Tuning a two-helix minibinder against a BclB C-terminal domain

The starting design is a 66-residue minibinder whose two helices lie against a BclB C-terminal domain-containing protein from Bacillota.

Starting design: DRFQRIIRLNQIKKAIDILEEIEEELKRKAKNGDGDDPDEIKKELKQVEILLKSLRNSEAALLRAL

Target, possibly one domain of the protein: MGVKTKSSSKKCSKCGHKDCKCKIKQDVKVNVNIPGGAAGPQGATGPQGAAGAGAIIPFASGSPVVLTTVLGGLTNTGALLGFGSSIDSVNVTGLTLNLGAGGVLDYAFVVPRAGTVTSIGAFFSTTADVTQLAPVTISAQLYLASPGSSSFSPVGTPVLLNPPLGPVISVGQNRNNVAAQVISVSPGDKLLMVFSINTAGLDIASVVTGFASAGITID

Modelled complex:
Amino acid sequence: MGVKTKSSSKKCSKCGHKDCKCKIKQDVKVNVNIPGGAAGPQGATGPQGAAGAGAIIPFASGSPVVLTTVLGGLTNTGALLGFGSSIDSVNVTGLTLNLGAGGVLDYAFVVPRAGTVTSIGAFFSTTADVTQLAPVTISAQLYLASPGSSSFSPVGTPVLLNPPLGPVISVGQNRNNVAAQVISVSPGDKLLMVFSINTAGLDIASVVTGFASAGITID
Amino acid sequence: DRFQRIIRLNQIKKAIDILEEIEEELKRKAKNGDGDDPDEIKKELKQVEILLKSLRNSEAALLRAL
Repeated sequence: MGVKTKSSSKKCSKCGHKDCKCKIKQDVKVNVNIPGGAAGPQGATGPQGAAGAGAIIPFASGSPVVLTTVLGGLTNTGALLGFGSSIDSVNVTGLTLNLGAGGVLDYAFVVPRAGTVTSIGAFFSTTADVTQLAPVTISAQLYLASPGSSSFSPVGTPVLLNPPLGPVISVGQNRNNVAAQVISVSPGDKLLMVFSINTAGLDIASVVTGFASAGITID
Repeated sequence: DRFQRIIRLNQIKKAIDILEEIEEELKRKAKNGDGDDPDEIKKELKQVEILLKSLRNSEAALLRAL
């Protein structure tokens, strides 16, 4: 079975014979054309991005949080995670979180250098037995405010901790996921880790309690 | 363990308190006729009551285990 194959020699498997020579010669023609008129090679290849790749920034609720959704989004209450502390009962229904100066500062991560959030990992572990009306999905989303602003807007994509929980939820059920992100950040930007729940577009009330934590990678 | 049950009990009570506040707001909206669809508010009130019943049953079961 040594007839194969892909020897580069003119005579090797290809070649002792006319058939292989024809194919090899056709392939060789393809390689001849480097136009001298093409723009020269890029002068500068940027440094490799491998060095100093990223930091991982952890967030944790510390104590359990309560997450709710009601009235098809009339009131969604989520949780803001700090670094071992949290606040729940935060209305996350709108596109923007405009939290008071003290509350926002207590949970925000101030970005110290430019970079890109390239991933989020998130975890949730339930602390109460509750039977829901429908399956519920835990979601983690970053929010960003520019320097000097208290107005946080969602950035990137929500991380969904699939599969959904319930409808019968027992203590100690857990979910996690890791998802890629492309979120550009600048020094002084503020990042806020927000957990919430949803019922996949159903207009159904739900409630979950549990410990929440997450990590973000900033390259 | 008993410490873990106390932590869980406190979280159930917190969830009940949050849903009771939501229930009171929905009742207030229904009474005042505020701008929303009355049938949707009534539907949500029933759903919140079902969740509260589930939480209160879990609370009672956990209290019996203490």

The binder's first helix rests on the target's P64, V66, V70, A128, V171 and V207, and forms a salt bridge with its D88. The second follows the target's loops around L71, D129 to L133, and D203 to A205, making hydrogen bonds to their backbone. Every structure and outcome here is a computer prediction, with none measured. Edits always name binder residues, and each trial is compared with the reference, the best design so far.

What does R8Q+I50Y do, when R8 lies against the target's V171 and I50 against its L133? The variant is expected to be a stronger binder and becomes the reference. Q8 and Y50 keep those partners, and the binder's L51 now also reaches the target's Q132. A broad ring may cover the exposed leucine better, though either edit could be responsible.

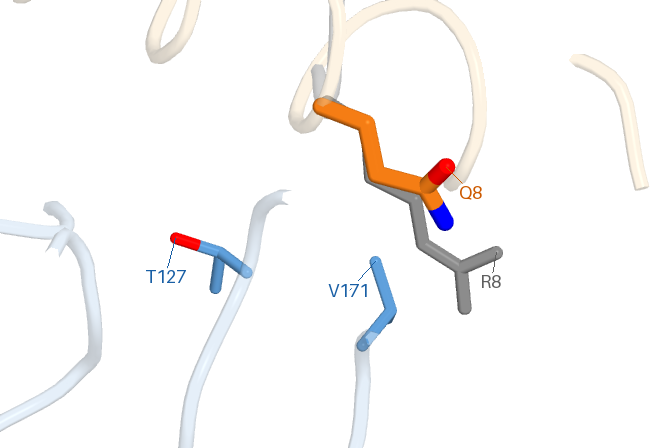
R8Q near the target's T127 and V171, with the old side chain gray, the new one orange and target residues blue, as in all the close-ups. Only one of the repeated predictions is pictured each time, with dashes for its possible hydrogen bonds; the discussion ignores those that don't recur across predictions.

How about I18T+S58T, where I18 touches the target's V66 and S58 hydrogen-bonds to the backbone of its D129? Computed binding goes down. T18 still meets V66, and T58 keeps the bond but no longer nestles against D129. A polar group beside the valine or an awkward branch beside the loop could explain the loss.

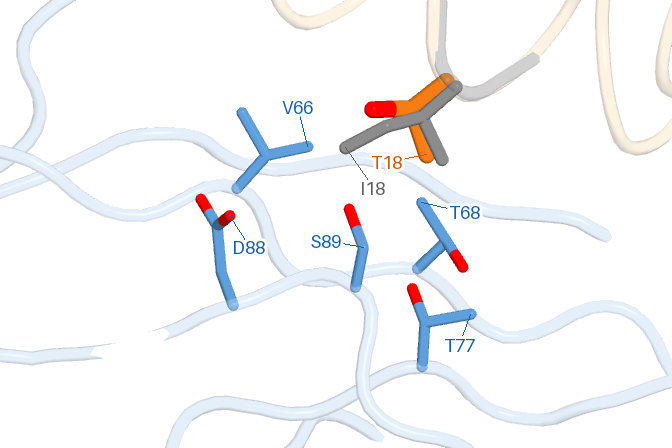
I18T with the target's V66, T68 and D88.

What follows from Q8Y+L51Q, given that Q8 touches the target's V171 and L51 sits among its Q132, A205, S206 and V207? The variant comes out far behind in the prediction. Y8 adds the target's T127, while Q51 loses A205 and S206. The likelier culprit is the polar amide in a place where leucine made nonpolar contact.

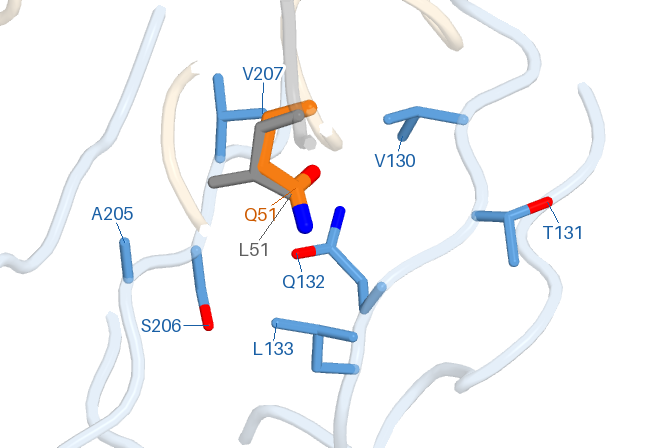
L51Q among the target's Q132, L133 and A205 to V207.

And Q11M+K14M, with Q11 against the target's P64 and T209, and K14 touching its V66 and pairing with its D88? Computed binding drops steeply. The model cannot place this variant reliably, so there are no new contacts to read. The lysine's charge is gone and position 11 remains bulky, but the cause is unresolved.

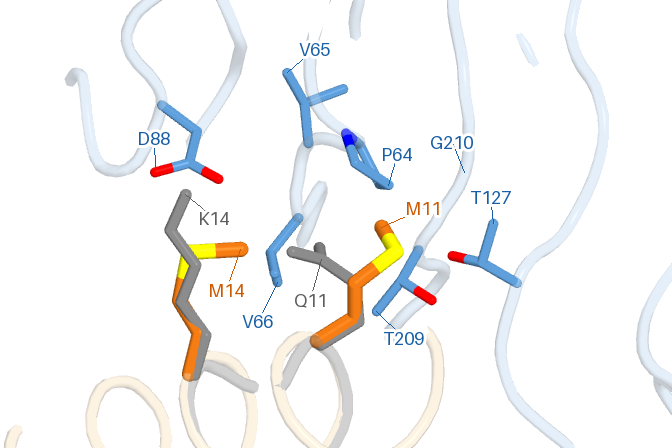
Q11M+K14M laid onto the reference's pose, near the target's P64, V66, D88 and T209.

What of Q11A+Q47E, which again replaces Q11, along with a glutamine that touches the target's L133 and bonds to its A205 backbone? This pair comes out ahead in the prediction, and both edits are carried forward into the new reference. A11 keeps P64 and T209, while E47 keeps its contacts and adds I204. Elsewhere, the binder's I7 reaches the target's F211, L26 reaches L74, and K43 bonds to the D203 backbone. A smaller residue at 11 may let the helix settle closer, though neither edit is tested alone.

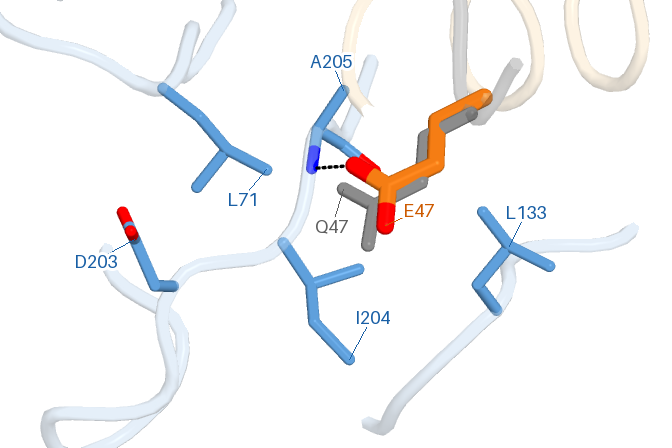
Q47E with the target's L133, I204 and A205.

How does A11P+E47Q fare, with A11 on the target's P64 and T209, and E47 on its L133, I204 and A205? It is expected to be a weaker binder. P11 adds the target's T127, Q47 keeps the A205 bond but loses I204, and the binder's K43 loses its bond. Proline cannot donate the backbone hydrogen bond a helix needs, making it the more plausible cause.

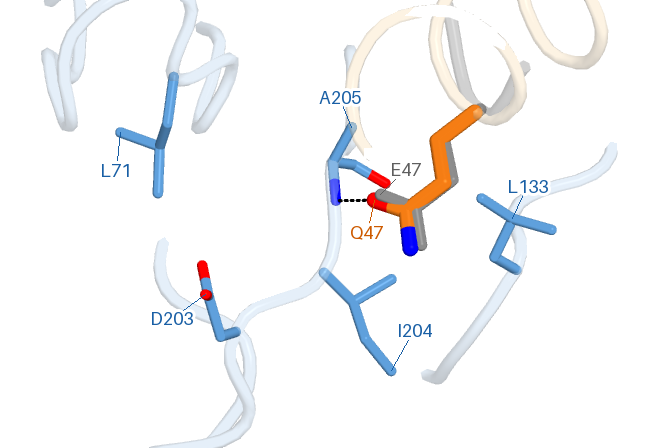
E47Q beside the target's L133 and D203 to A205.

What happens with Q8N+S58A, which alters the contact with the target's V171 and the bond to its D129 backbone? Computed binding stays about level. N8 moves over to the target's T127, and A58 rests against D129 without a bond. The serine's hydroxyl therefore seems dispensable, at least when its replacement is small.

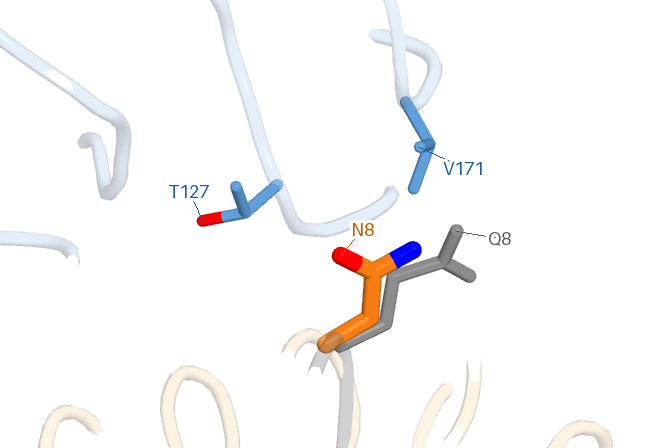
Q8N near the target's T127 and V171.

Where does E47F+L51H lead, when E47 bonds to the target's A205 backbone and L51 lies between its Q132 and V207? The predicted result is a far weaker binder. F47 touches L133, I204 and A205 but cannot make the bond, and the binder's K43 loses its own. H51 gains bonds to Q132 and the A205 backbone, and the binder's I22 reaches the target's T75. The new bonds apparently do not repay the cost of crowding in two rings, one of them polar.

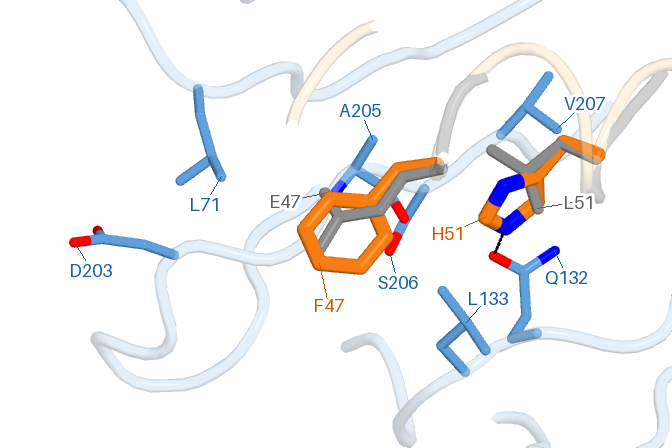
L51H+E47F among the target's Q132, L133, A205 and V207.

What about E40L+S54G, where E40 sits near the like charge of the target's D203 and S54 bonds to its T131 backbone? The prediction hardly moves. L40 meets the target's L71, G54 only grazes D129, and the binder's Y50 loses a contact it had with T131. Relief of repulsion may offset the lost bond, or neither may matter much.

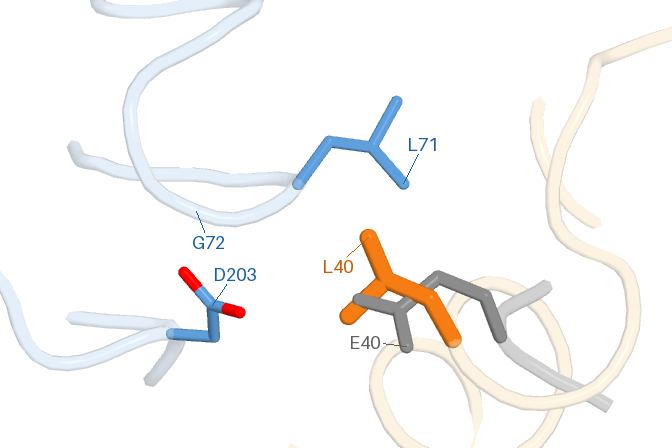
E40L with the target's L71, G72 and D203.

Does K29A+E44L make a difference, given that K29 touches the target's L74 and E44 bonds to the backbone of its L71 and G72? Computed binding is essentially unchanged. A29 has no lasting contact, and L44 lies against V70 and L71. Nonpolar contact seems able to stand in for hydrogen bonds on this loop.

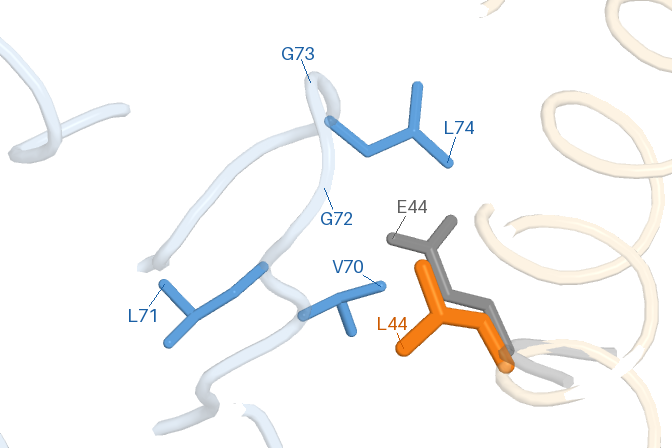
E44L along the target's V70 to L74.

What comes of S54L+S58H, replacing the serines that bond to the target's backbone at T131 and D129? The variant falls far behind in the prediction, and no dependable bound arrangement emerges. Since glycine at 54 and alanine at 58 were each tolerated, the trouble is probably bulk where the helix runs close to the loop.

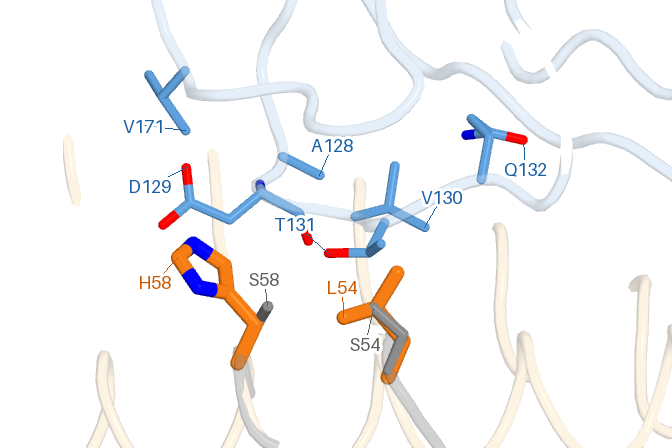
S54L+S58H laid onto the reference's pose, beside the target's A128 to Q132.

How does the interface take I7T+I12V, with I7 against the target's P64 and F211, and I12 against its A128? The variant draws level in the prediction. Both smaller residues keep the same partners, which suggests that neither site needs a full isoleucine.

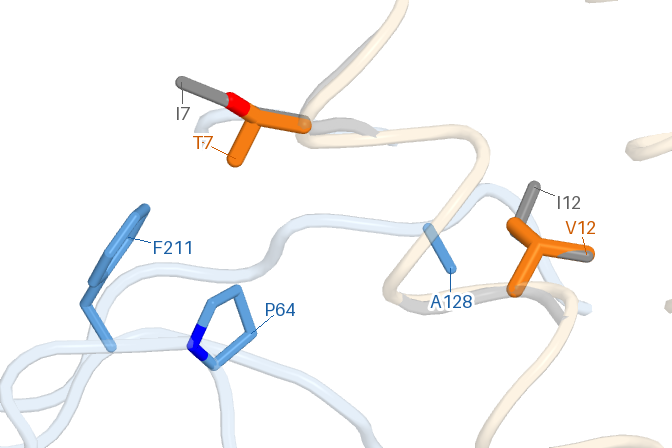
I7T+I12V with the target's P64, A128 and F211.

And I18V+K43R, where I18 touches the target's V66 and K43 bonds to its D203 backbone? Expected binding remains much the same. V18 keeps its contact, and R43 keeps the bond while adding a salt bridge to D203. That bridge brings no evident gain, perhaps because water competes for the charges. Valine has nearly the shape of threonine, so the earlier loss with I18T+S58T more likely came from polarity at 18 or from the edit at 58.

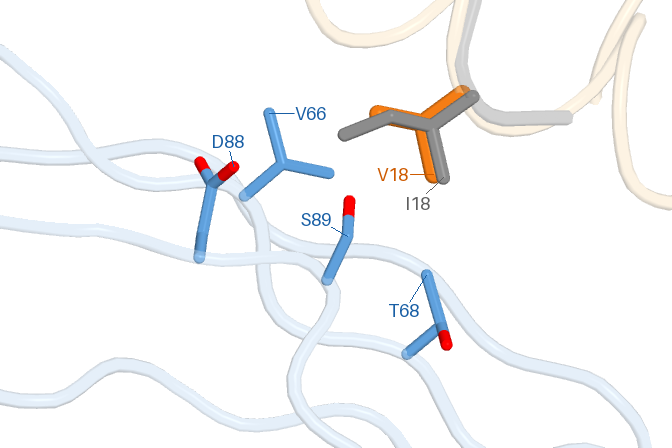
I18V near the target's V66, T68 and D88.

What does K43R+E44Q bring, with K43 bonded to the target's D203 backbone and E44 to the backbone of its L71 and G72? There is no real change in computed binding. R43 again forms the salt bridge, and Q44 bonds to L71 while merely touching G72. As with leucine, position 44 seems to manage without its charge.

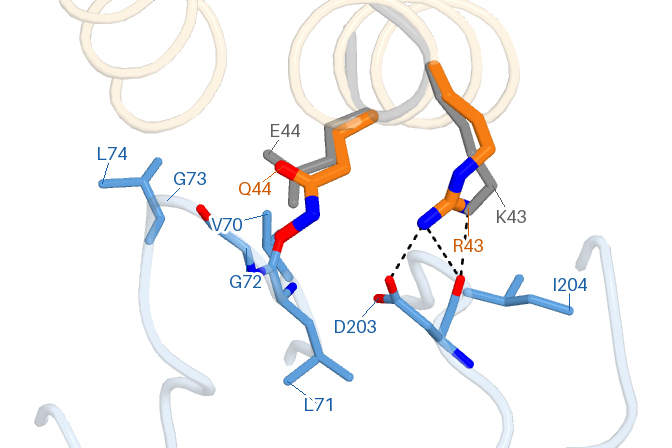
E44Q+K43R with the target's L71, G72 and D203.

How will E40K+L51F do, when E40 lies near the target's acidic D203 and L51 meets its Q132 and A205 to V207? Computed binding goes down. K40 only brushes G72 and D203, while F51 spreads to V130 and L133. The binder's neighbouring residues shift: E47 exchanges I204 for closer contact with A205, S54 loses its bond to the T131 backbone, and Y50 makes one instead. The ring may be too large for the site, although K40 could share the blame.

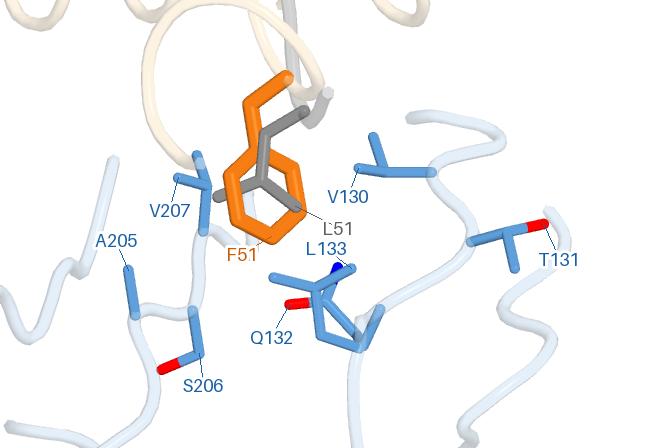
L51F among the target's V130 to L133 and A205 to V207.

What is the effect of Q8H+K29M, whose original residues touch the target's V171 and L74 respectively? The prediction puts it alongside the reference. H8 reaches both T127 and V171, while M29 and the binder's L26 turn from L74 to L71. These positions at the ends of the interface appear able to swap partners at little cost.

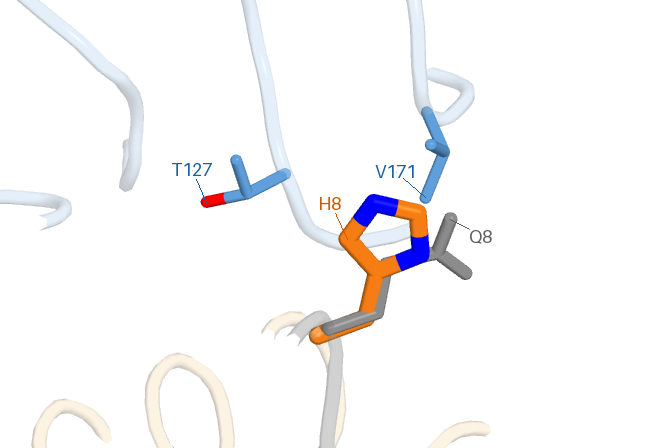
Q8H near the target's T127 and V171.

What about K14S+E47Q, where K14 touches the target's V66, bonds to its P64 backbone and pairs with its D88, and E47 meets its L133, I204 and A205? Computed binding holds roughly steady. S14 scarcely reaches V66 or D88, Q47 keeps L133 and the A205 bond, and the binder's L51 loses the target's Q132. Neither charge seems essential, which points toward position 11 in the earlier losses with methionine and proline.

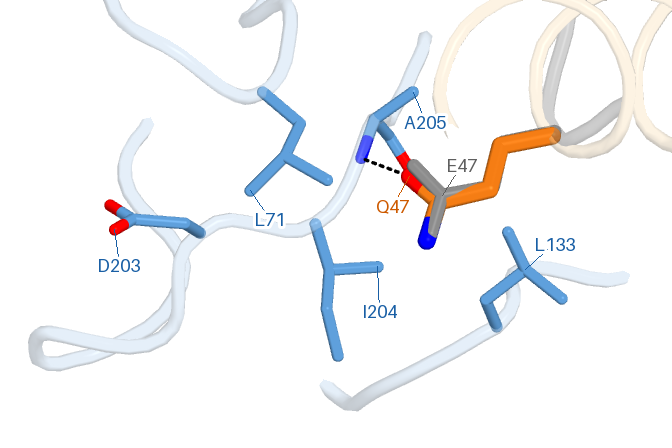
E47Q with the target's L133, I204 and A205.

The best design overall is the reference set in the fifth trial, carrying R8Q+Q11A+Q47E+I50Y. It is expected to be a far stronger binder than the start, and its interface is modelled with confidence.

Final design: DRFQRIIQLNAIKKAIDILEEIEEELKRKAKNGDGDDPDEIKKELKEVEYLLKSLRNSEAALLRAL

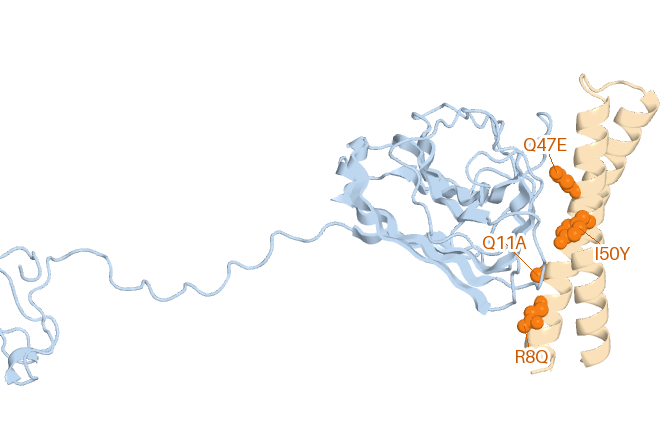
The whole final complex, with the target pale blue, the binder pale orange and the side chains that differ from the start as orange spheres.

So what does this target want? Because the edits came in pairs, each answer is an inference. The predictions favor leucine at binder position 51, against the target's Q132 and A205 to V207, and a small, helix-friendly alanine at 11, against its P64 and T209. They favor glutamate or glutamine at 47 to bond to the A205 backbone, very small residues at 54 and 58 beside the D129 to T131 loop, and isoleucine or valine at 18 on V66. Tyrosine at 50, over L133, arrived with a predicted gain that it shares with Q8.

Binder positions 7, 8, 12, 14, 29, 40, 43 and 44 each accept some substitution, and salt bridges to the target's D88 and D203 appear to add little. The predictions argue against polar or aromatic residues at 51, phenylalanine at 47, proline or methionine at 11, and bulk at 54 and 58.